# Reading substitutions in a nanobody against YjbR

The target is the YjbR protein from Pseudonocardiaceae.

Target sequence: MNEITNGLQALVARDFQFAHPRDADGGLVAVVGIRVHRGVFDIVQLFSEHEADAARIPGDEPDVLFPSKVLWRTTGPAHEVIAELLALSEPAPDLGAQPTGCWLPTHAGRSTWLAATA

Starting nanobody, numbered sequentially along the chain: QLQLQESGPGLVKPSETLSLTCTVSGGSVDDPFVLWGWIRQPPGKGLEWIGHILLNVLKFYEPSLENRVTISVDTSKNQFSLKLSSVTAADTAVYYCAREDLSTGEEHRGQGTLVTVSS

The two are predicted to dock like this:
């Protein structure tokens, strides 16, 4: 419990922004955090205490929730996934795609813009 | 058994702050994979999402209300709250506290409490 709370606070301090995508029936799918920086997306998806994903993906990926290419990925219990994501080093500077943010669905067909903060 | 009960004043004057509390029994407000929040139904209209929170860390608010809404948790009382500032007659509604369990997909609501904004 405290470990998850501390992990989420650390992700927020790193400028991760969070949303909660919903399926077509309005059901909550996940809590998703995204940081947009240096030509990549860092993403975490929380499904339950024992099921979470984290990935670093190229900034030119069209769908951040279902990427075709990944630079790094881990899955497992939420506290371990968050800890591994927090331990991930900054990417090298890259002259490739430089997204300014991404759209993430939130609810009832609505989306929110999660802007790059660094 | 899980129960959610809204409490607070039923009448609020324009420009003041609407303040409601949800008391939770049969569950814990500091559950790491449960979202706690508020929805409302204005007279003759559909349900409107206000916002919800996870662990008092991640806060999600309806964008049109974001500047006027605060949702917070008091773990010592097993309660969470809504404050909506600068109310107008458009904020008159039945307010429901709500629980969404991320792991199971289960949803629960309280019975609702009518709040009327009137001078």
């Amino acid at each position: 419990m405290n470990e998850i709370t501390n992990g989420l606070q650390a992700l927020v301090a790193r400028d991760f922004q969070f949303a909660h995508p919903r399926d077509a029936d309005g059901g909550l799918v996940a809590v998703v955090g995204i940081r947009v920086h240096r030509g990549v997306f860092d993403i975490v998806q929380l499904f339950s205490e024992h099921e979470a994903d984290a990935a670093r993906i190229p900034g030119d990926e069209p769908d951040v929730l279902f990427p075709s290419k990944v630079l790094w990925r881990t899955t497992g219990p939420a506290h371990e996934v968050i800890a591994e994501l927090l331990a991930l080093s900054e990417p090298a500077p890259d002259l490739g795609a430089q997204p300014t943010g991404c759209w993430l669905p939130t609810h009832a067909g609505r989306s929110t813009w999660l802007a790059a903060t660094a | 058994q899980l129960q959610l009960q809204e409490s607070g004043p039923g009448l609020v004057k324009p420009s003041e702050t609407l303040s409601l509390t949800c008391t939770v029994s049969g569950g814990s407000v500091d559950d790491p994979f449960v979202l706690w929040g508020w929805i409302r139904q204005p007279p003759g209209k559909g349900l409107e999402w206000i916002g919800h929170i996870l662990l008092n860390v991640l806060k999600f608010y309806e964008p049109s209300l974001e500047n006027r809404v605060t949702i917070s948790v008091d773990t010592s009382k097993n309660q969470f709250s809504l404050k909506l500032s600068s109310v107008t007659a458009a904020d008159t509604a039945v307010y429901y506290c709500a629980r969404e369990d991320l792991s199971t997909g289960e949803e629960h609501r309280g019975q609702g409490t009518l709040v009327t904004v009137s001078s």

All structures and binding outcomes here are computed predictions, and none has been measured by experiment.

## Mutant 1

Would a nanobody carrying Leu35→Phe and Lys59→Thr outcompete the starting design for the target? Yes, the prediction is that it would, and both substitutions are kept. In CDR1, Leu35 touches only target Leu28, while the larger Phe35 also reaches Val31 on a target strand. Nanobody Pro32 and Leu55 gain contacts with target Ile4 and Thr5, respectively. Position 59 makes no lasting contact before or after, so added hydrophobic packing by the ring is the likelier cause, though neither substitution is tested alone.

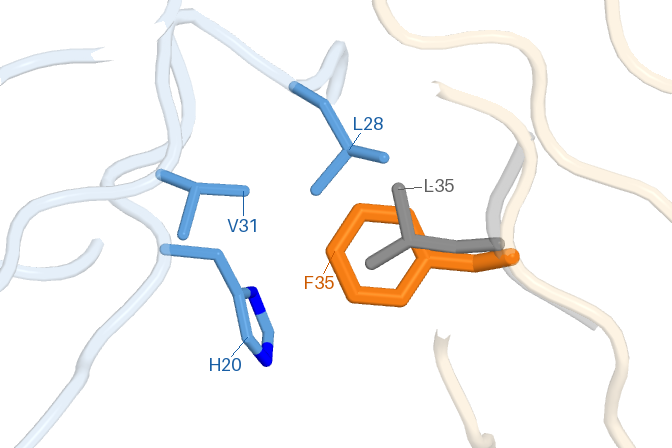
Leu35→Phe, with the old side chain gray, the new one orange, and target His20, Leu28 and Val31 blue. Throughout, dashed lines are the polar contacts of just the one model drawn; the text follows the consensus of the predictions, so the two can differ.

## Mutant 2

Do Phe33→Met and Phe35→His hold the target more firmly than the best design so far does? No, far less firmly, by prediction. Nanobody Phe33 lies against target Ile4, Phe47, Ser48, Glu49 and Ala78, and Phe35 covers target Leu28 and Val31. With a flexible chain and a polar ring in their places, the mutant finds no reliable placement. One or both phenyl rings probably anchor the interface.

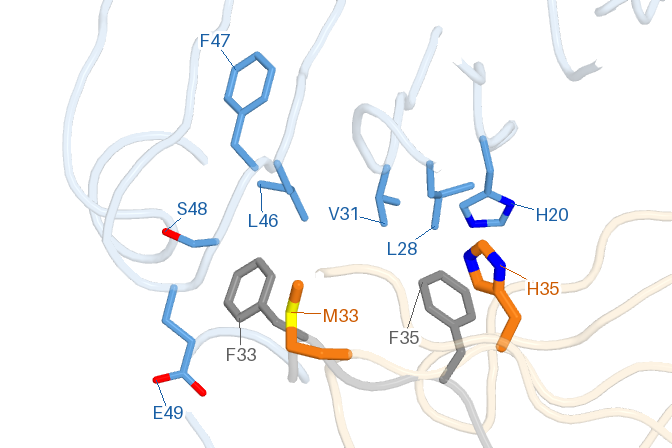
Phe33→Met and Phe35→His near target Leu28, Val31, Phe47 and Glu49.

## Mutant 3

Is it true that Phe33→Gln with Glu107→Leu would outperform the best design so far? No, it is expected to underperform. Gln33 stays beside target Ser48 and Glu49 and hydrogen-bonds to the latter's backbone, but loses target Ile4, Phe47 and Ala78. The new bond seems a poor trade for that nonpolar contact. In CDR3, Glu107 only grazes target Gly26, and Leu107 finds no steady partner.

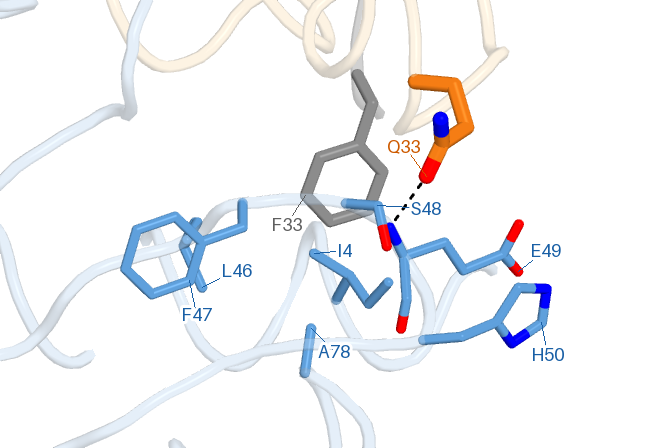
Phe33→Gln among target Ile4, Phe47, Ser48, Glu49 and Ala78.

## Mutant 4

Would the nanobody bind better or worse after Asp30→Glu and Leu102→Asp? Worse, the prediction says. Leu102 in CDR3 rests on target Leu28, Ala30 and Phe47. Asp102 keeps only the first, adding a hydrogen bond between their backbones, and its charge probably suits this greasy patch poorly. Nanobody Phe33 also trades target Ile4 and Ala78 for Leu46, while position 30 remains at the fringe.

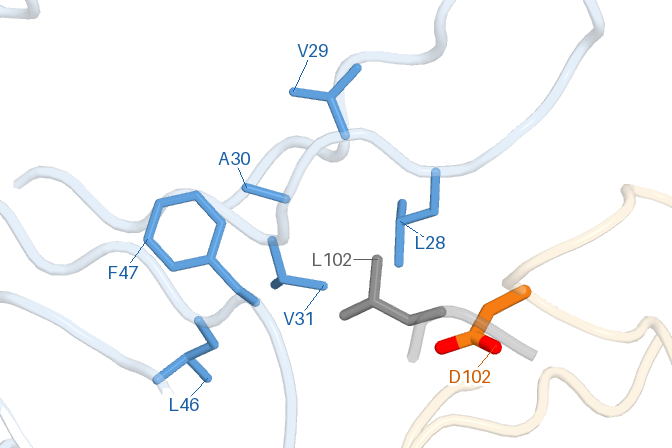
Leu102→Asp beside target Leu28, Ala30 and Phe47.

## Mutant 5

Does the mutant with Leu58→Pro and Ser103→Thr lose affinity for the target? Yes, predicted affinity falls sharply. Leu58 in CDR2 sits against target Phe18, whereas Ser103 in CDR3 merely brushes target Phe47 and Ser48. The mutant gives no trustworthy complex to inspect, but proline has less reach than leucine and could also distort the backbone.

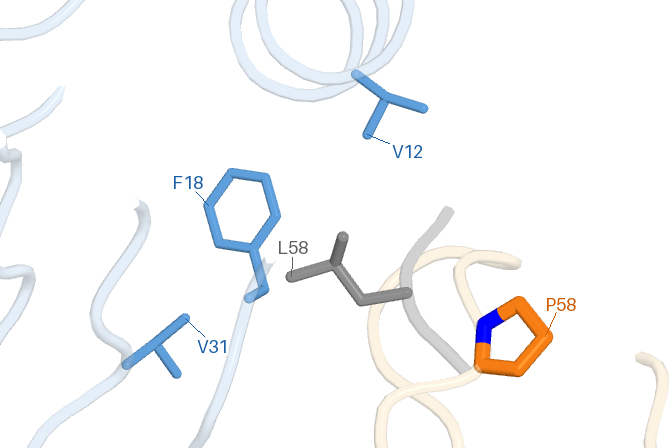
Leu58→Pro, overlaid on the earlier design's pose, with target Val12, Phe18 and Val31.

## Mutant 6

Would Leu58→His with Leu102→Phe outcompete the best design so far? No, it is predicted to lose by a wide margin. Leu58 normally meets target Phe18, and Leu102 meets target Leu28, Ala30 and Phe47. No convincing binding arrangement survives their replacement. Histidine may be too polar, phenylalanine too bulky, or both.

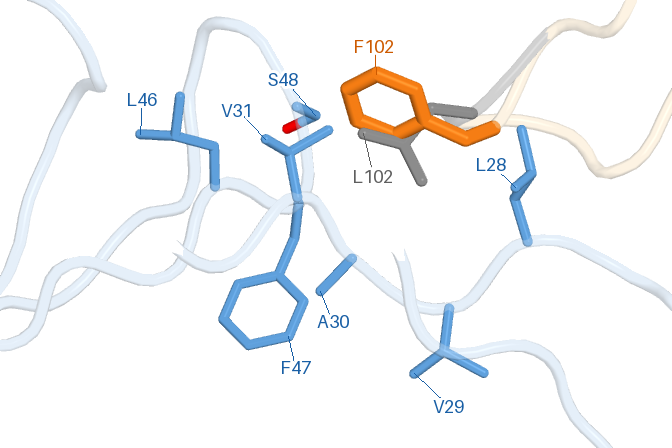
Leu102→Phe near target Leu28, Ala30 and Phe47.

## Mutant 7

Do Phe35→Tyr and Glu100→Arg leave the target more firmly bound? No, the modelled binding is less firm. Glu100 in CDR3 forms a salt bridge with target Arg22 and leans on target Leu28. Arg100 reverses the charge, loses the bridge and only skims that leucine. Tyr35 adds a hydroxyl and loses target Val31, so either charge repulsion or poorer packing could be responsible.

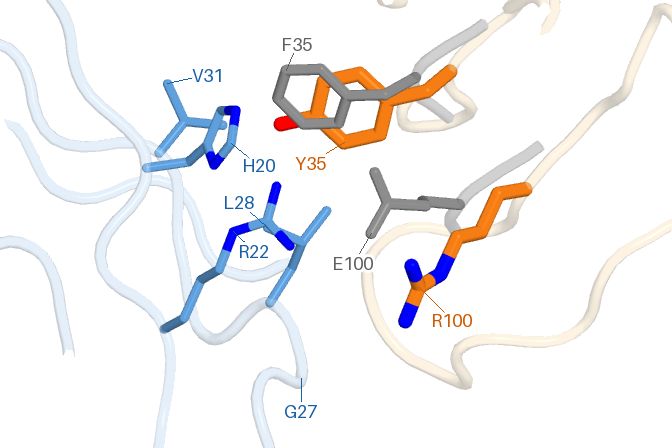
Phe35→Tyr and Glu100→Arg facing target Arg22, Leu28 and Val31.

## Mutant 8

Is it true that Pro32→Leu would outperform the best design so far? Yes, it is predicted to bind better, and it is carried forward. In CDR1, Pro32 touches target Ile4, whereas Leu32 lies along target Glu49. Nanobody Phe33 gains target Leu46 and Leu54 gains target Val31, although Leu55 loses target Thr5. Removing proline's constraint may let neighboring side chains settle more snugly.

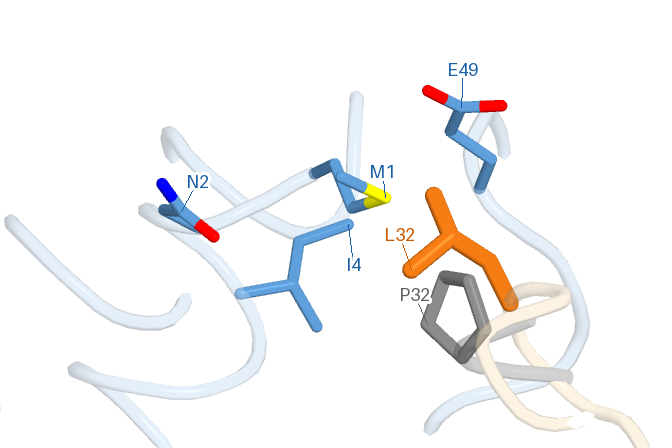
Pro32→Leu with target Met1, Asn2, Ile4 and Glu49.

## Mutant 9

Would binding be better or worse after Phe33→Tyr and Phe35→Pro? Much worse, as computed. Pro35 gives up the ring's contacts with target His20, Leu28 and Val31, and the nanobody shifts. Tyr33 moves onto target Leu28 and Val31, leaving target Ile4, Leu46, Glu49 and Ala78. One ring apparently cannot cover the surface that two shared.

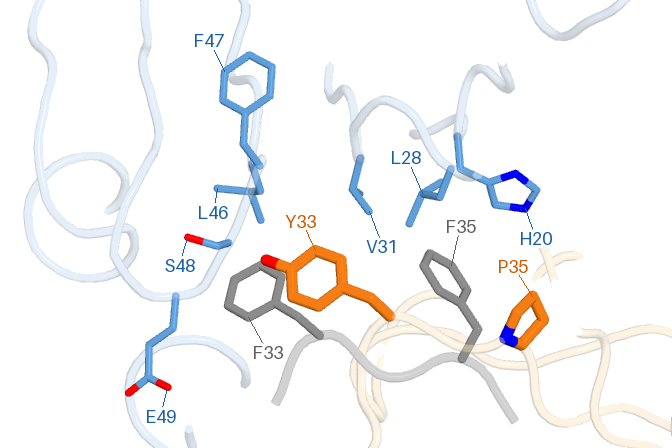
Phe33→Tyr and Phe35→Pro near target His20, Leu28, Val31 and Phe47.

## Mutant 10

Does Leu58→Met cost the nanobody affinity? Yes, the predicted loss is large. Methionine touches target Leu8 and Phe18 just as leucine does, and the only contact lost is between nanobody Leu102 and target Val29. The contacts do not explain so large a drop, though leucine's branched shape may fit better than a flexible chain.

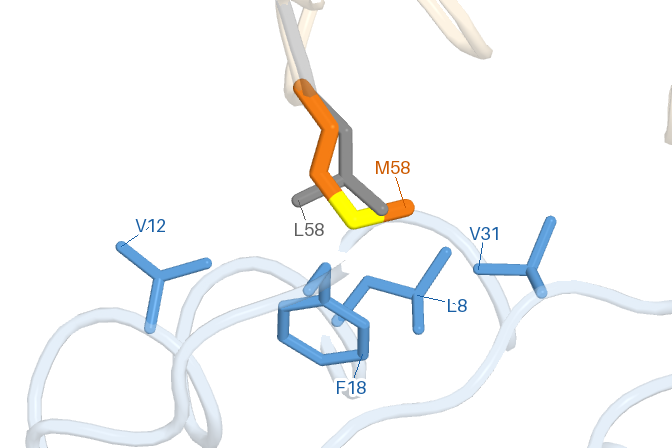
Leu58→Met among target Leu8, Val12, Phe18 and Val31.

## Mutant 11

Would Leu58→Phe with Ser103→Gln outcompete the best design so far? No, it is expected to fall far behind. Leu58 fits against target Leu8 and Phe18, and Ser103 lightly touches target Phe47, Ser48 and Glu49. With both enlarged, the nanobody cannot be placed with confidence. Crowding at either site is a plausible reason.

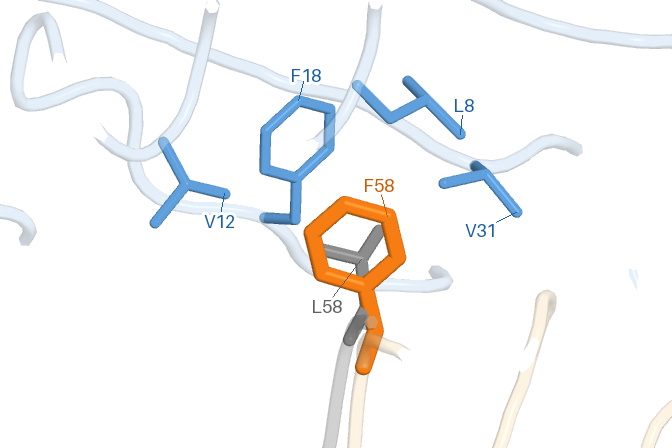
Leu58→Phe beside target Leu8, Val12, Phe18 and Val31.

## Mutant 12

Does Asp30→Ser leave the target more firmly bound? No, about as firmly, by prediction, and it is not kept. Neither side chain at this CDR1 position makes a lasting target contact, which probably explains why removing the charge matters so little.

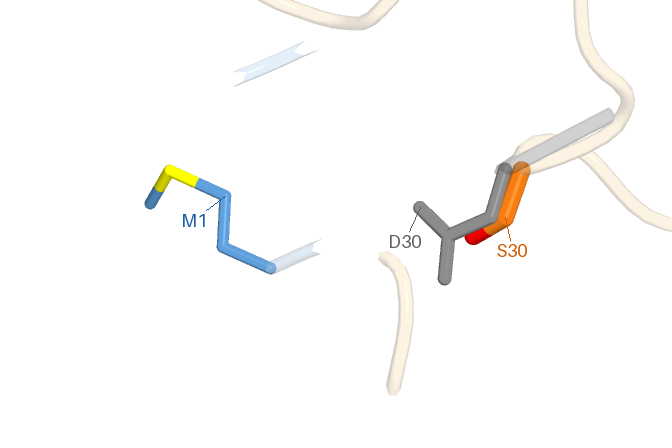
Asp30→Ser with target Met1.

## Mutant 13

Is it true that Asp30→Ser with Asp31→Glu would outperform the best design so far? No, the two are predicted to tie, so both aspartates stay. Neither position engages the target steadily, before or after. Nanobody Phe35 loses target His20 and Leu54 loses target Val31 without evident cost, a reminder that some contacts carry little weight.

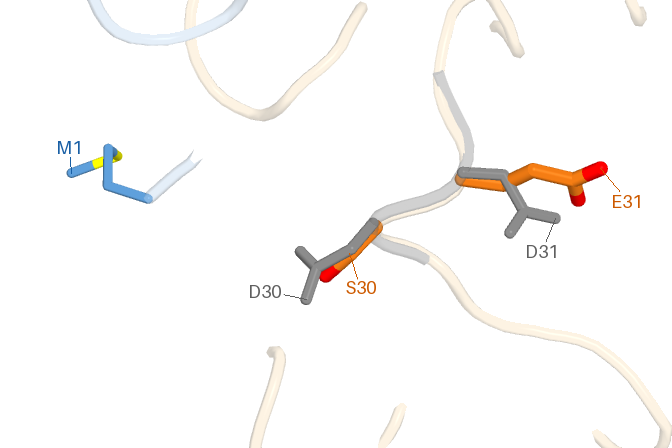
Asp30→Ser and Asp31→Glu with target Met1.

## Mutant 14

Would the nanobody bind better or worse after Leu32→Val and Val57→Tyr? Worse, according to the prediction. Val32 still touches target Glu49, and Tyr57 in CDR2 keeps Leu8 and Gln9 on the target's helix while adding its Val12. The contacts alone do not account for the decline: touching more of the target need not mean fitting it better.

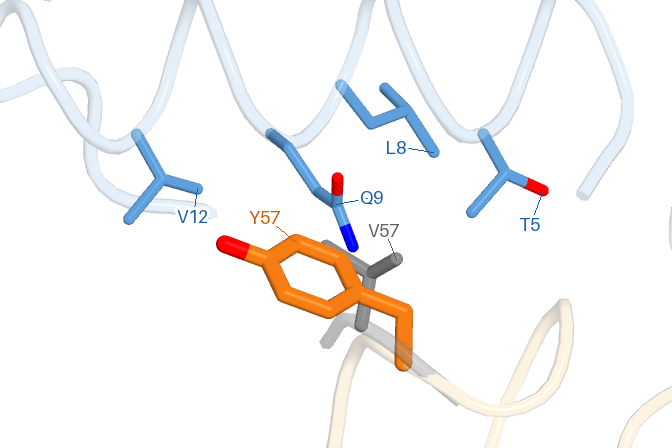
Val57→Tyr along target Thr5, Leu8, Gln9 and Val12.

## Mutant 15

Does the mutant with Leu54→Phe and Glu100→Asp lose affinity? No, it gains predicted affinity and becomes the best design so far. In CDR2, Leu54 reaches only target Val31, while Phe54 spans from that strand residue to Leu8 on the target's helix. The shorter Asp100 keeps target Leu28 but loses the salt bridge to target Arg22. Nanobody Phe33 gains target Phe47, and His52 gains target Leu28. Broader packing may outweigh the lost bridge, though the two substitutions cannot be judged separately.

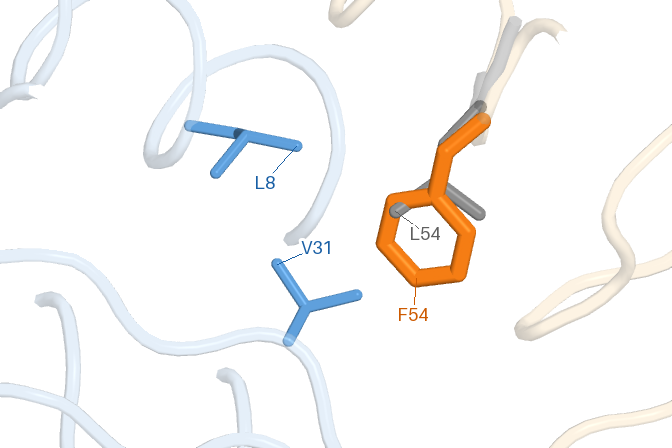
Leu54→Phe with target Leu8 and Val31.

## Mutant 16

Would Leu102→Val with Ser103→Asn outcompete the best design so far? No, it is predicted to lose heavily. Leu102 covers target Leu28, Val29, Ala30 and Phe47, but valine reaches only the first. Asn103 loosens serine's contact with target Ser48, and nanobody Phe33, Trp49 and Asp100 also shed contacts. Valine, although hydrophobic, is probably too short for this patch.

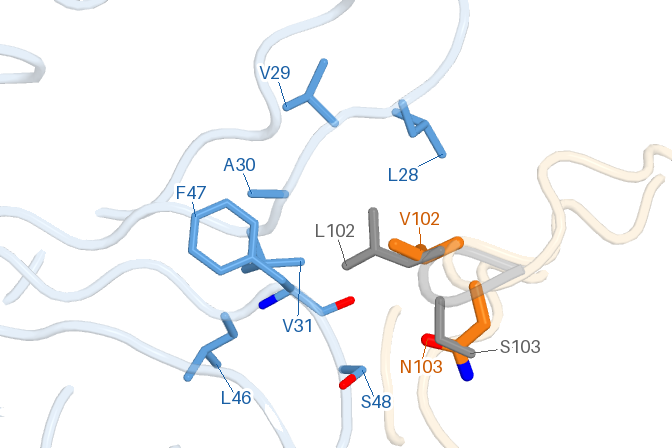
Leu102→Val and Ser103→Asn near target Leu28, Val29, Ala30, Phe47 and Ser48.

## Mutant 17

Does Phe33→Asn give a firmer hold on the target? No, the computed hold is far weaker. Phe33 nestles among target Ile4, Leu46, Phe47, Ser48, Glu49 and Ala78, and with asparagine no dependable complex emerges. This lone substitution shows that the position matters in itself, presumably because a small polar amide cannot replace a broad nonpolar ring.

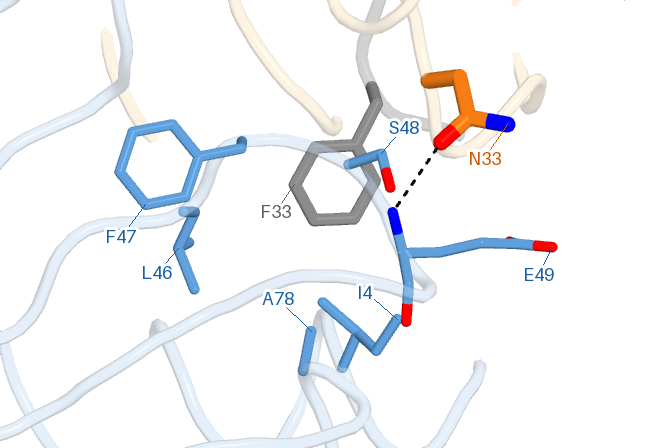
Phe33→Asn among target Ile4, Leu46, Phe47 and Ala78.

## Mutant 18

Is it true that Leu58→Pro with Ser103→Thr, now alongside Leu32, Phe54 and Asp100, would outperform the best design so far? No, it is predicted to underperform badly. Leu58 rests on target Leu8 and Phe18, and Ser103 on target Ser48. As in mutant 5, replacing them leaves no reliable placement, so the gains elsewhere do not appear to compensate.

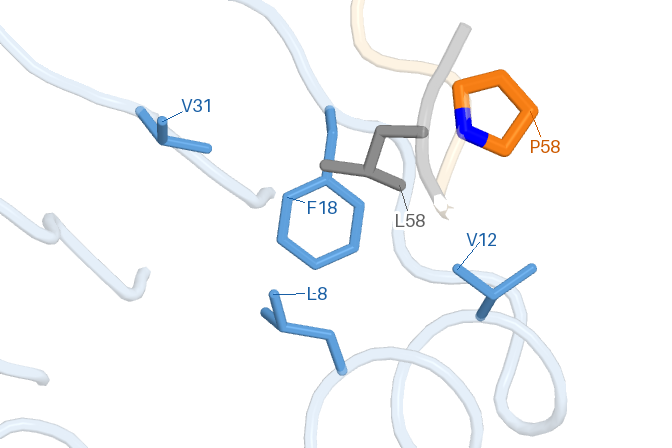
Leu58→Pro, overlaid on the earlier design's pose, with target Leu8, Val12 and Phe18.

## Mutant 19

Would binding be better or worse after Phe33→Tyr and Leu58→Ile? Far worse, by prediction. Tyrosine adds a hydroxyl to the ring that meets target Ile4, Leu46 and Ala78, and isoleucine moves the branch of the chain that meets target Leu8 and Phe18. No credible complex results, suggesting that at least one site is very sensitive to shape or polarity.

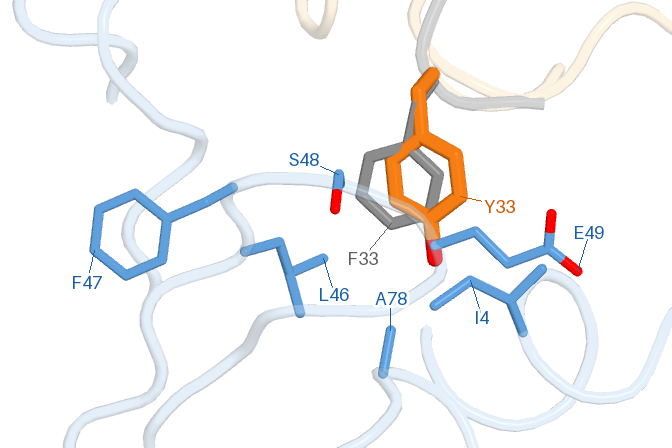
Phe33→Tyr among target Ile4, Leu46, Phe47 and Ala78.

## What the target wants from a binder

The best design overall is mutant 15, predicted to bind far better than the start. It carries Pro32→Leu, Leu35→Phe, Leu54→Phe, Lys59→Thr and Glu100→Asp.

Final sequence: QLQLQESGPGLVKPSETLSLTCTVSGGSVDDLFVFWGWIRQPPGKGLEWIGHIFLNVLTFYEPSLENRVTISVDTSKNQFSLKLSSVTAADTAVYYCARDDLSTGEEHRGQGTLVTVSS

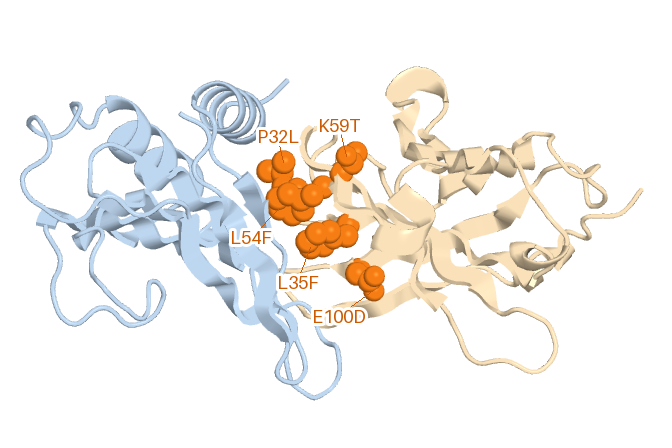
The final complex, with the target pale blue, the nanobody pale orange and the side chains that differ from the start as orange spheres.

The predictions favor a closely fitted, largely hydrophobic interface. In CDR1, they favor Leu32 beside target Glu49, Phe33 among target Ile4, Leu46, Phe47 and Ala78, and Phe35 over target His20, Leu28 and Val31. In CDR2, Phe54 links target Leu8 and Val31, and Leu58 fits against target Leu8 and Phe18. In CDR3, Leu102 covers target Leu28 through Ala30 and Phe47, with a small serine beside it. Nanobody Trp49, His52 and Phe60 gather around target His20, with His52 supplying a hydrogen bond, though none of these is varied.

Charge appears less important: nanobody positions 30 and 31 tolerate the changes in mutants 12 and 13, and the best design keeps an acid at position 100 without a salt bridge to target Arg22. The predictions argue against polar replacements at nanobody positions 33, 35 and 102, proline at 35 or 58, and arginine at 100, although most of that evidence comes from paired substitutions. Above all, they favor keeping Phe33, Leu58 and Leu102, where even mutants with similar side chains fare poorly, and building aromatic packing around them at positions 35 and 54.